# Tuning a nanobody against a fungal MIT domain-containing protein

The target is an MIT domain-containing protein from the fungal family Xylariaceae, and the sequence used here may be just one domain of it. The site of interest is a helical surface that mixes hydrophobic, polar and charged side chains.

Target sequence: MPLSSKATLSMALAKARTAVQLDQAKYHDGARRYYDEVVVLLERVIARASKENDIKKLQTIQQSYKDRIQEIDELLAKA

The binder starts as this 125-residue nanobody: QVQLVESGGGSVQAGGSLRLSCAASGNDLSLYRMGWFRQGPGKEREGVASIQLAIFLIYYTDSVKGRFTISQDNAKNTIYLQMNSLKPEDTAMYFCAGRERYYKGGKRRIKKLYWGRGTQVTVSS

Folding the sequences together gives this model.
Amino acid sequence: MPLSSKATLSMALAKARTAVQLDQAKYHDGARRYYDEVVVLLERVIARASKENDIKKLQTIQQSYKDRIQEIDELLAKA
Amino acid sequence: QVQLVESGGGSVQAGGSLRLSCAASGNDLSLYRMGWFRQGPGKEREGVASIQLAIFLIYYTDSVKGRFTISQDNAKNTIYLQMNSLKPEDTAMYFCAGRERYYKGGKRRIKKLYWGRGTQVTVSS
């Protein structure tokens, strides 16, 4: 059975906490992988959402993780 | 336009504490990152601490780790910098900064950087 939207969101939030912890410890490769997973999980939740305000809120949150992925890619390219 | 207003600066003795505040205001606020920079006498402006607001990703420069704490007020567009165990080397003008973004067609288009006027922190021996 596919996970419910609630379960999918819960998994995304757990992965997001892990990603931020790794990022703050400067383990950027690991953080990036977890942020990617968060983005994918949030896309599934967004695809199932019916309320416009919920969709907008989720998209804004998802974009913040996408922005951090881009910043990490720039950091790693300089290394 | 976004306006950033710092407060909480002043003079303290070494070992003392200060708490800086930065309130953001303006139309259509879309700041995604806020932070603190400082500029000491004869030095270039340097980053001190930052927070990515939506995901609470926090950074500190090495010289302030363990002594300074950045935080935000969930109900307001305000960030704080708690400065403990202050040293004379922390003497500087402290500036609040904010980064704004917007989207066009689902892509990030422009980053705007806003600065406050600064608040002076002076730490004496």
């Amino acid at each position: 059975m596919p996970l419910s939207s609630k379960a999918t969101l819960s998994m995304a939030l757990a992965k997001a906490r892990t990603a931020v912890q790794l990022d703050q410890a400067k383990y950027h490769d690991g953080a990036r992988r977890y942020y990617d997973e968060v983005v994918v999980l949030l896309e599934r939740v967004i695809a199932r959402a019916s309320k416009e305000n919920d969709i907008k809120k989720l998209q804004t949150i998802q974009q913040s993780y996408k922005d951090r992925i881009q910043e990490i890619d720039e950091l790693l390219a300089k290394a | 336009q976004v306006q950033l207003v710092e407060s909480g600066g002043g003079s303290v003795q070494a070992g003392g504490s200060l708490r800086l505040s930065c309130a953001a205001s303006g139309n259509d606020l879309s700041l995604y990152r806020m932070g603190w920079f400082r500029q000491g006498p004869g030095k270039e402006r340097e980053g001190v601490a930052s927070i990515q607001l939506a995901i609470f990703l926090i950074y500190y420069t090495d010289s302030v780790k363990g002594r300074f704490t950045i935080s935000q007020d969930n109900a307001k567009n305000t960030i704080y910098l708690q400065m403990n165990s202050l040293k004379p080397e922390d003497t500087a003008m402290y500036f609040c900064a904010g980064r704004e973004r917007y989207y066009k067609g689902g892509k990030r288009r422009i980053k705007k950087l806003y600065w406050g006027r600064g608040t002076q922190v002076t730490v004496s021996s």

Every structure and outcome here is computed, and none is measured. Residues are numbered sequentially along each chain, not by an antibody scheme, and belong to the binder unless labelled as the target's. Each trial mutates the binding loops (CDR1, CDR2 and CDR3) of the baseline, the best design so far. The first baseline is the starting design, which has no reliable predicted position on the target.

## Trial 1

What would you expect from applying I55M+Y103L to the binder?

Result: Expect weaker predicted binding. CDR2 trades a branched isoleucine for a flexible methionine, and CDR3 loses an aromatic ring and its hydroxyl. Neither design can be placed reliably on the target, so contacts cannot explain the decline. The baseline stays.

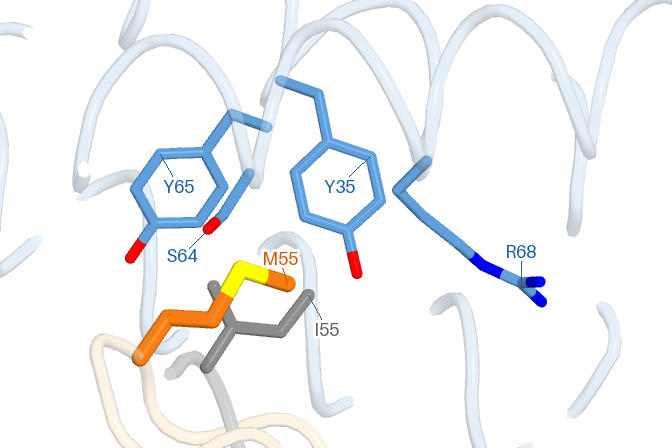
I55M near target Y35, S64, Y65 and R68, with the old side chain in gray, the new one in orange and target residues in blue. These views use one predicted model apiece and draw its polar contacts as dashes; the text counts only contacts that most of the models share.

## Trial 2

Could A54I+I58T cost the binder some of its grip?

Result: No, the predicted grip tightens. The binder now takes up a defined position, with I54 resting against target I61 and S64, and T58 hydrogen bonding to target Q24. Isoleucine offers more hydrophobic surface than alanine, while threonine supplies a hydroxyl suited to a glutamine partner. Either CDR2 mutation could drive the gain, and both enter the baseline.

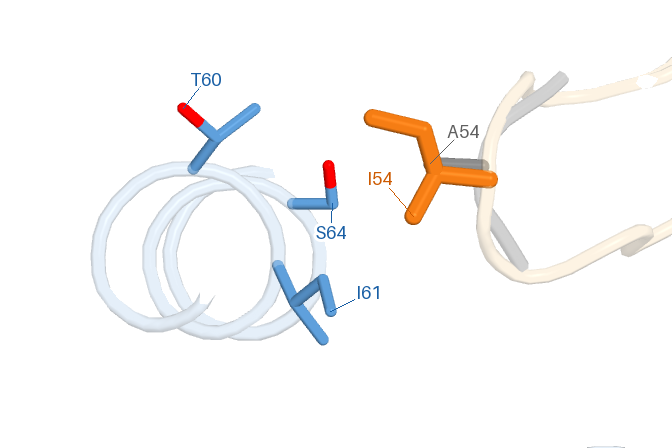
A54I beside target T60, I61 and S64.

## Trial 3

Compared with the baseline, does the L57Y+Y103T version have improved binding?

Result: No, predicted binding declines sharply. In the baseline, L57 in CDR2 nestles against target D23, Q24 and R68, while Y103 in CDR3 only grazes target Q70. The variant has no dependable placement. Tyrosine may be too bulky for leucine's niche, though Y103T could share the blame. Neither is kept.

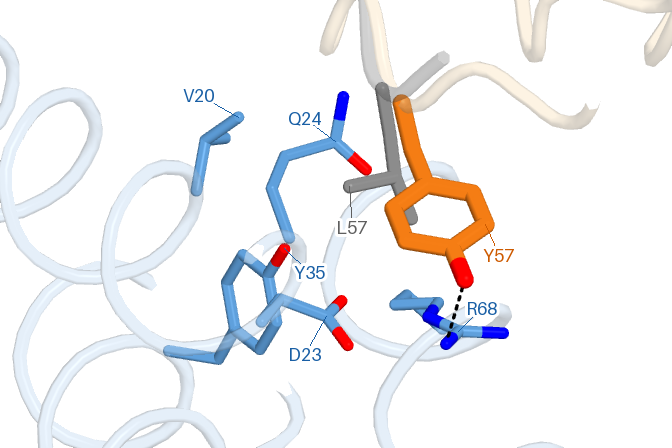
L57Y among target V20, D23, Q24, Y35 and R68.

## Trial 4

Is binding enhanced by L57W+Y103F?

Result: No, it is predicted to be greatly diminished. The model no longer settles on a binding position. Y103F removes only a hydroxyl from a residue at the fringe, near target Q70, whereas L57W puts a double ring where leucine meets target D23, Q24 and R68. Crowding at 57 is plausible but not isolated. The baseline stands.

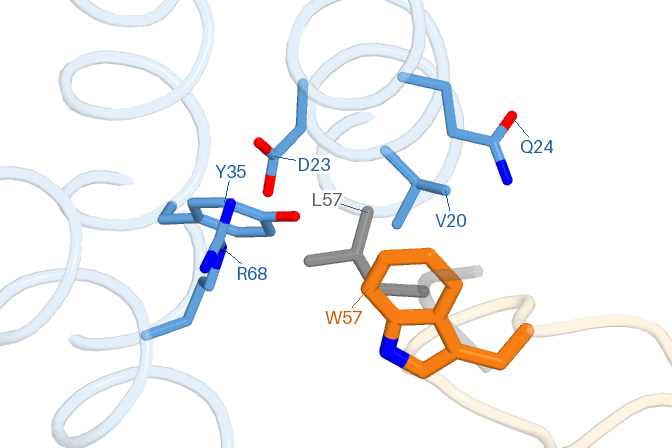
L57W with target V20, D23, Q24, Y35 and R68.

## Trial 5

What should happen if the binder receives I54S+I55L?

Result: Expect much weaker binding in the model. These CDR2 isoleucines form a hydrophobic patch, with I54 against target I61 and S64, and I55 against target S64, Y65 and R68. Serine shrinks the patch and makes it more polar, while leucine moves a branch point. Either might explain why the variant stops docking convincingly, and both are dropped.

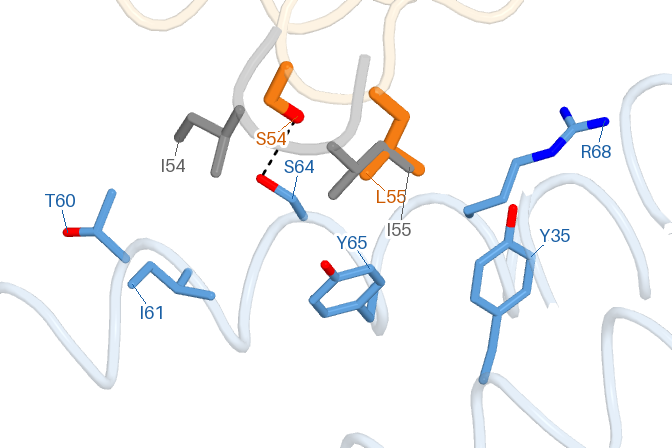
I54S+I55L facing target Y35, T60, I61, S64, Y65 and R68.

## Trial 6

Could Y32W+R33N loosen the binder's hold?

Result: Yes, the predicted hold loosens greatly. In the baseline, both CDR1 residues engage target E71: Y32 leans on it and hydrogen bonds to it, and R33 forms a salt bridge. The mutations remove the hydroxyl and the charge, and no reliable complex emerges. Losing these partners for target E71 may outweigh relieving the repulsion between R33 and target R68. The baseline is unchanged.

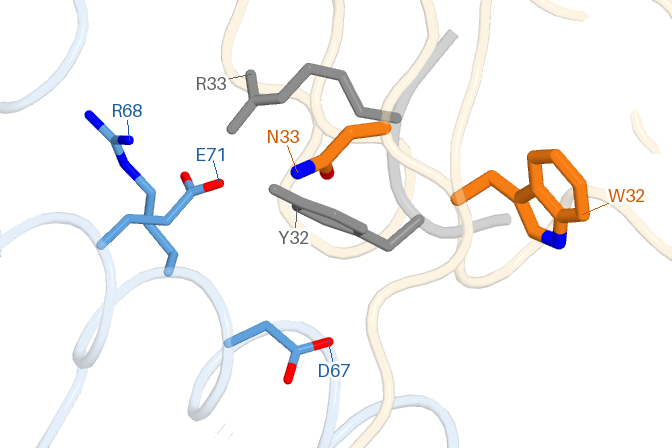
Y32W+R33N laid onto the earlier design's pose, near target D67, R68 and E71.

## Trial 7

Does Q52R+R108M improve on the baseline?

Result: Yes, predicted binding improves. In CDR2, Q52's hydrogen bond to the backbone of target S64 gives way to a salt bridge from R52 to target E71. Meanwhile, R33 loses both its own bridge to target E71 and its unfavorable closeness to target R68.

In CDR3, R108 has no lasting contact, but M108 lies against target D67 and E71, and its backbone hydrogen bonds to target Q70. Even acidic side chains have carbon stems that methionine can cover. The credit cannot be divided, and both mutations join the baseline.

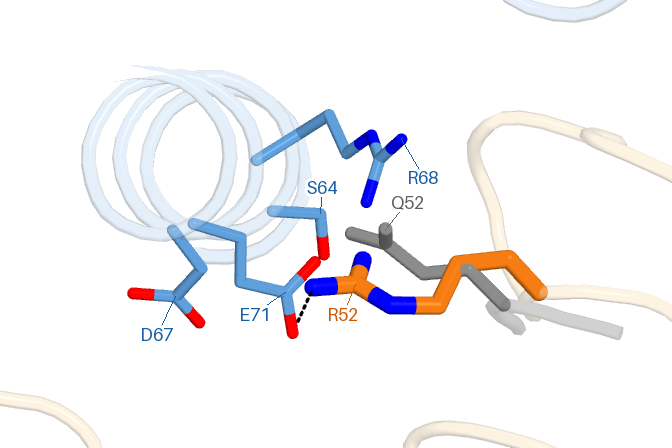
Q52R beside target S64, D67, R68 and E71.

## Trial 8

Does the I54V+F56W variant enhance binding?

Result: No, computed binding is essentially unaltered. Valine, branched like isoleucine but smaller, keeps the CDR2 contacts with target I61 and S64. F56 has no consistent partner, and the larger W56 merely brushes target V20. R52 also comes near the like charge of target R68. Position 54 seems to tolerate valine, though opposing effects could cancel. Neither mutation is adopted.

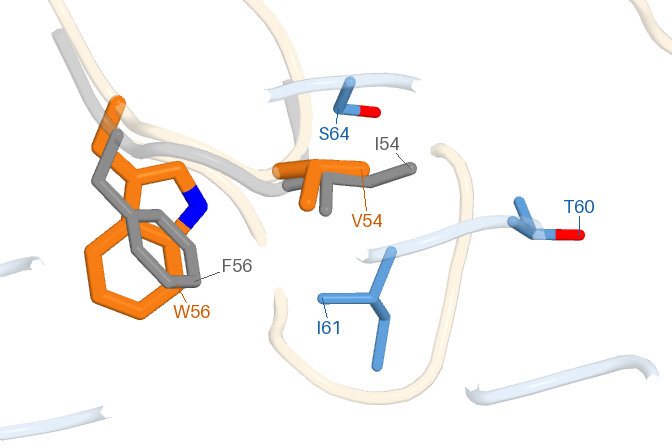
I54V+F56W with target T60, I61 and S64.

## Trial 9

What would you expect from L57Y+Y103T on the current baseline?

Result: Expect far weaker predicted binding. As in trial 3, the variant cannot be placed with confidence. In this baseline, L57 still meets target D23, Q24 and R68, while Y103 now lies against target Q63 and D67 and hydrogen bonds to the latter. Threonine is probably too short for that role, and tyrosine may again crowd position 57. Both are discarded.

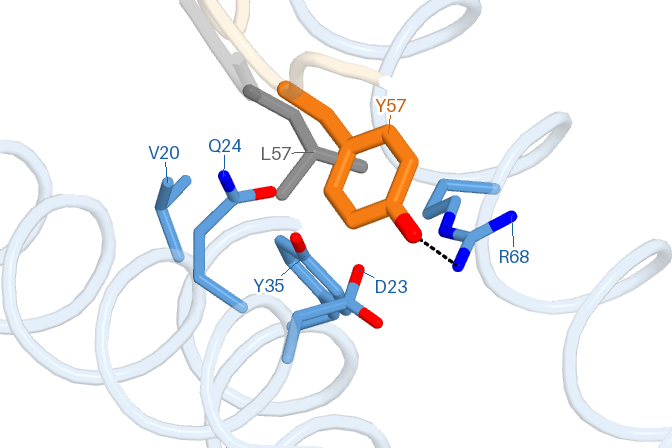
L57Y near target V20, D23, Q24, Y35 and R68.

## Trial 10

Could Y32K+K107L cost the binder some grip?

Result: Yes, the modelled grip is much looser. Y32 in CDR1 and K107 in CDR3 only skim target E71 and Q70, respectively, and their replacements find no stable partners. Elsewhere, Y103 loses its contact with target Q63 and its hydrogen bond to target D67, while M108 also leaves target D67. The mutated residues may help position CDR3, and the baseline retains both originals.

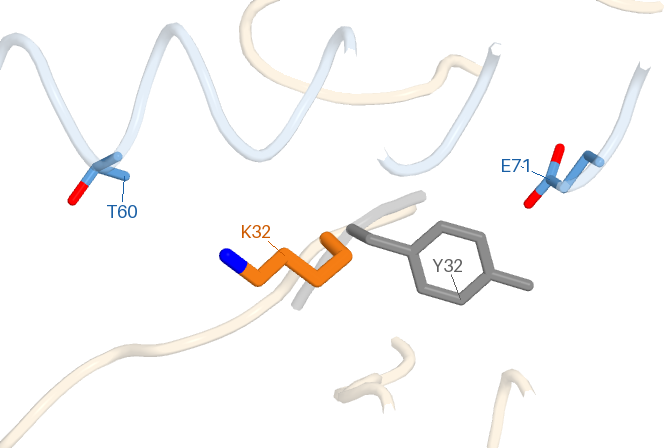
Y32K with target T60 and E71.

## Trial 11

Set against the baseline, does Y103N+M108K bind better?

Result: No, predicted binding declines. Together, Y103 and M108 give CDR3 its contacts with target Q63, D67 and E71 and a backbone hydrogen bond to target Q70. Neither replacement holds a contact. Like the original arginine, lysine at 108 forms no lasting salt bridge, suggesting that hydrophobic surface serves better here than positive charge. The baseline stays.

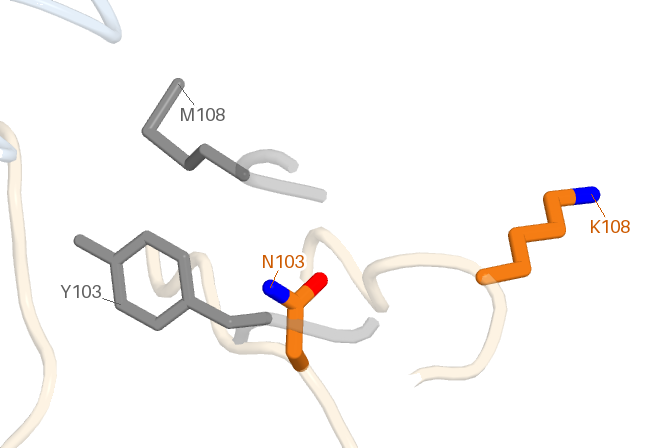
Y103N+M108K with the old binder laid onto the new pose and no target residue close enough to draw.

## Trial 12

Is binding enhanced by D28A+F56G?

Result: Yes, it is predicted to be enhanced. Neither position 28 in CDR1 nor 56 in CDR2 makes a persistent target contact, before or after. Elsewhere, L57 leaves target R68, R101 loses a salt bridge to target D67, and R52 approaches the like charge of target R68. These shifts do not explain the gain. Glycine may let CDR2 bend more comfortably, but that is conjecture. Both mutations enter the baseline.

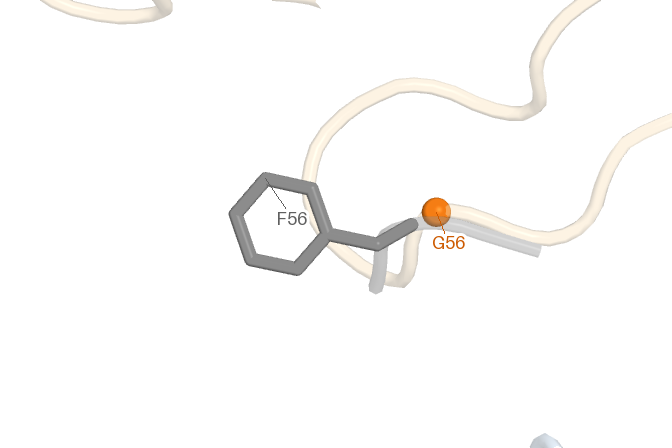
F56G, with no target residue near enough to be shown.

## Trial 13

What would you expect if L53M+L57R were applied?

Result: Expect much weaker computed binding. In CDR2, position 53 stays in glancing contact with target S64. R57 keeps leucine's contacts with target D23 and Q24, adding a salt bridge to the former and a hydrogen bond to the latter, and R101 regains its bridge to target D67.

However, R57 also sits close to the positive charge of target R68. Repulsion, or the cost of stripping water from arginine, may outweigh the new bonds, though L53M could contribute. Neither is kept.

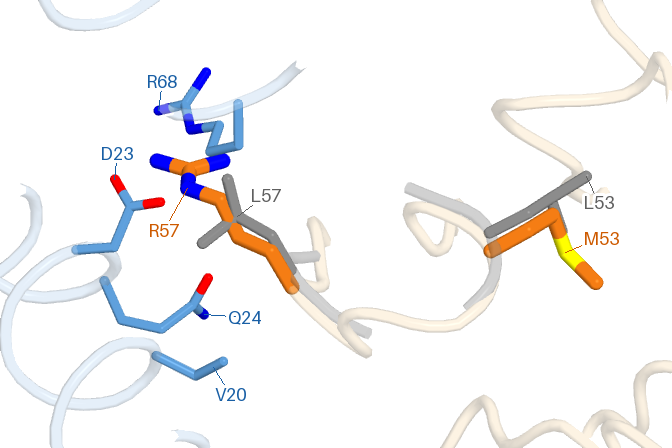
L53M+L57R with target V20, D23, Q24 and R68.

## Trial 14

Might I55P+L57D weaken the binder's grip?

Result: Yes, the predicted grip weakens severely. No trustworthy binding position remains. Proline constrains the CDR2 backbone and replaces the isoleucine that covers target S64, Y65 and R68. Aspartate brings negative charge to where leucine meets target Q24 and the acidic target D23. Either could be disruptive, and the baseline stands.

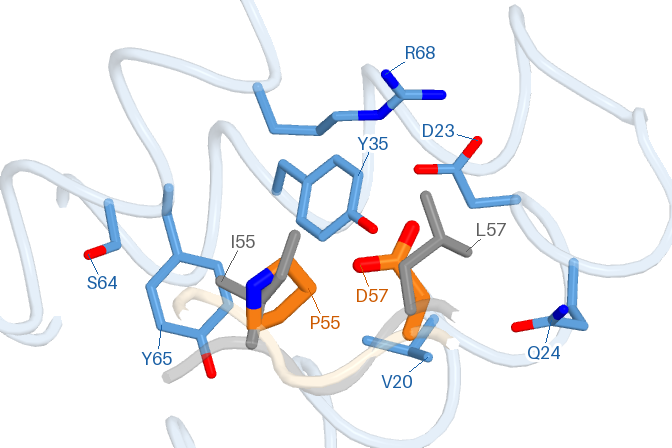
I55P+L57D laid onto the earlier design's pose, with target residues including D23, Q24, S64, Y65 and R68.

## Trial 15

Does the R52S+I54M version bind better than the baseline?

Result: No, modelled binding falls steeply. In CDR2, S52 loses the salt bridge to target E71, while M54 still meets target I61 and S64. The repulsion between R52 and target R68 disappears, L57 returns to target R68, and R101 bridges to target D67, yet these do not compensate. The missing bridge is a likely cause, although methionine may also fit less well. Both are dropped.

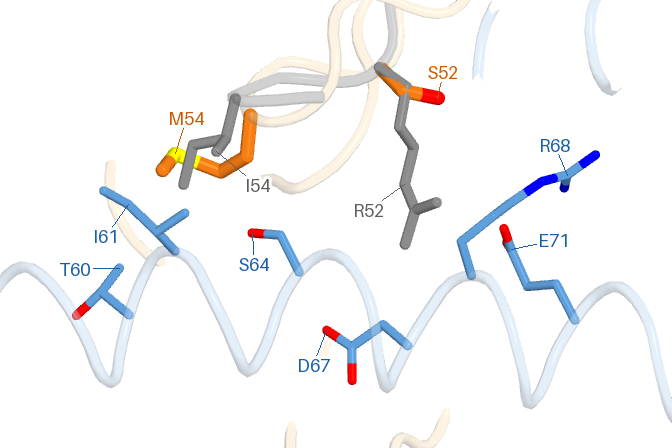
R52S+I54M alongside target T60, I61, S64, D67, R68 and E71.

## Trial 16

Is binding enhanced by the R52K+I55Q variant?

Result: No, predicted binding is greatly diminished. The binder's placement becomes uncertain. Lysine keeps the charge but lacks arginine's forked tip, which may matter for pairing with target E71. Glutamine puts a polar amide where CDR2 presents hydrophobic surface to target S64, Y65 and R68. Their effects cannot be separated, and neither is retained.

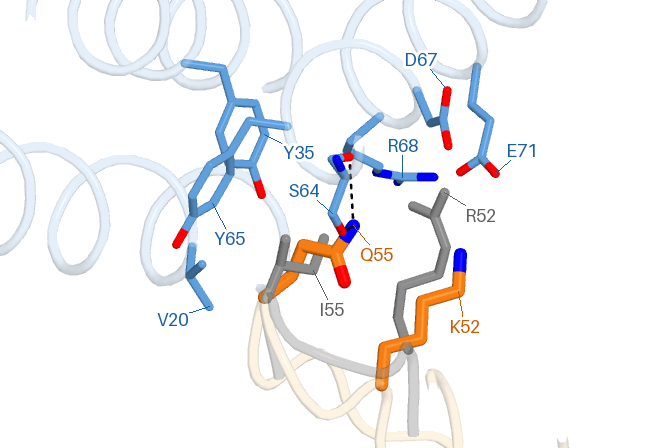
R52K+I55Q with target residues including S64, Y65, R68 and E71.

## The final design

The best design overall is the baseline from trial 12, carrying D28A+Q52R+A54I+F56G+I58T+R108M. It is predicted to bind far better than the starting design, with a confidently modelled interface.

Final sequence: QVQLVESGGGSVQAGGSLRLSCAASGNALSLYRMGWFRQGPGKEREGVASIRLIIGLTYYTDSVKGRFTISQDNAKNTIYLQMNSLKPEDTAMYFCAGRERYYKGGKMRIKKLYWGRGTQVTVSS

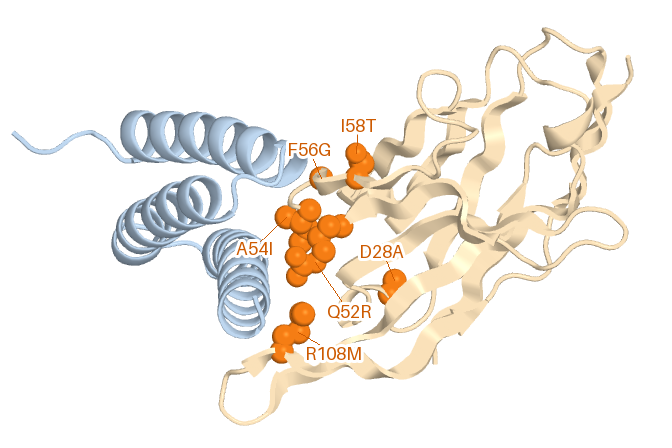
The whole final complex, with the target in pale blue, the binder in pale orange and side chains that differ from the start as orange spheres.

## What this target wants

The predictions favor a CDR2 with branched hydrophobic side chains: I54 against target I61 and S64, I55 against target S64, Y65 and R68, and L57 against target D23 and Q24. Valine appears acceptable at 54. Polar anchors flank this patch, with T58 hydrogen bonding to target Q24 and R52 bridging to target E71 despite the nearby target R68.

In CDR3, they favor tyrosine at 103 to cover target Q63 and D67 and hydrogen bond to the latter, and an uncharged methionine at 108 along target D67 and E71. K107 and the backbone of M108 engage target Q70.

Because the mutations come in pairs, the cautions are tentative. The predictions argue against aromatic or charged residues at 57, replacing I55, serine or methionine at 54, giving up arginine at 52, small polar residues at 103 and positive charge at 108. They also favor leaving Y32 and K107 in place, since even residues at the edge of the interface may support those at its center.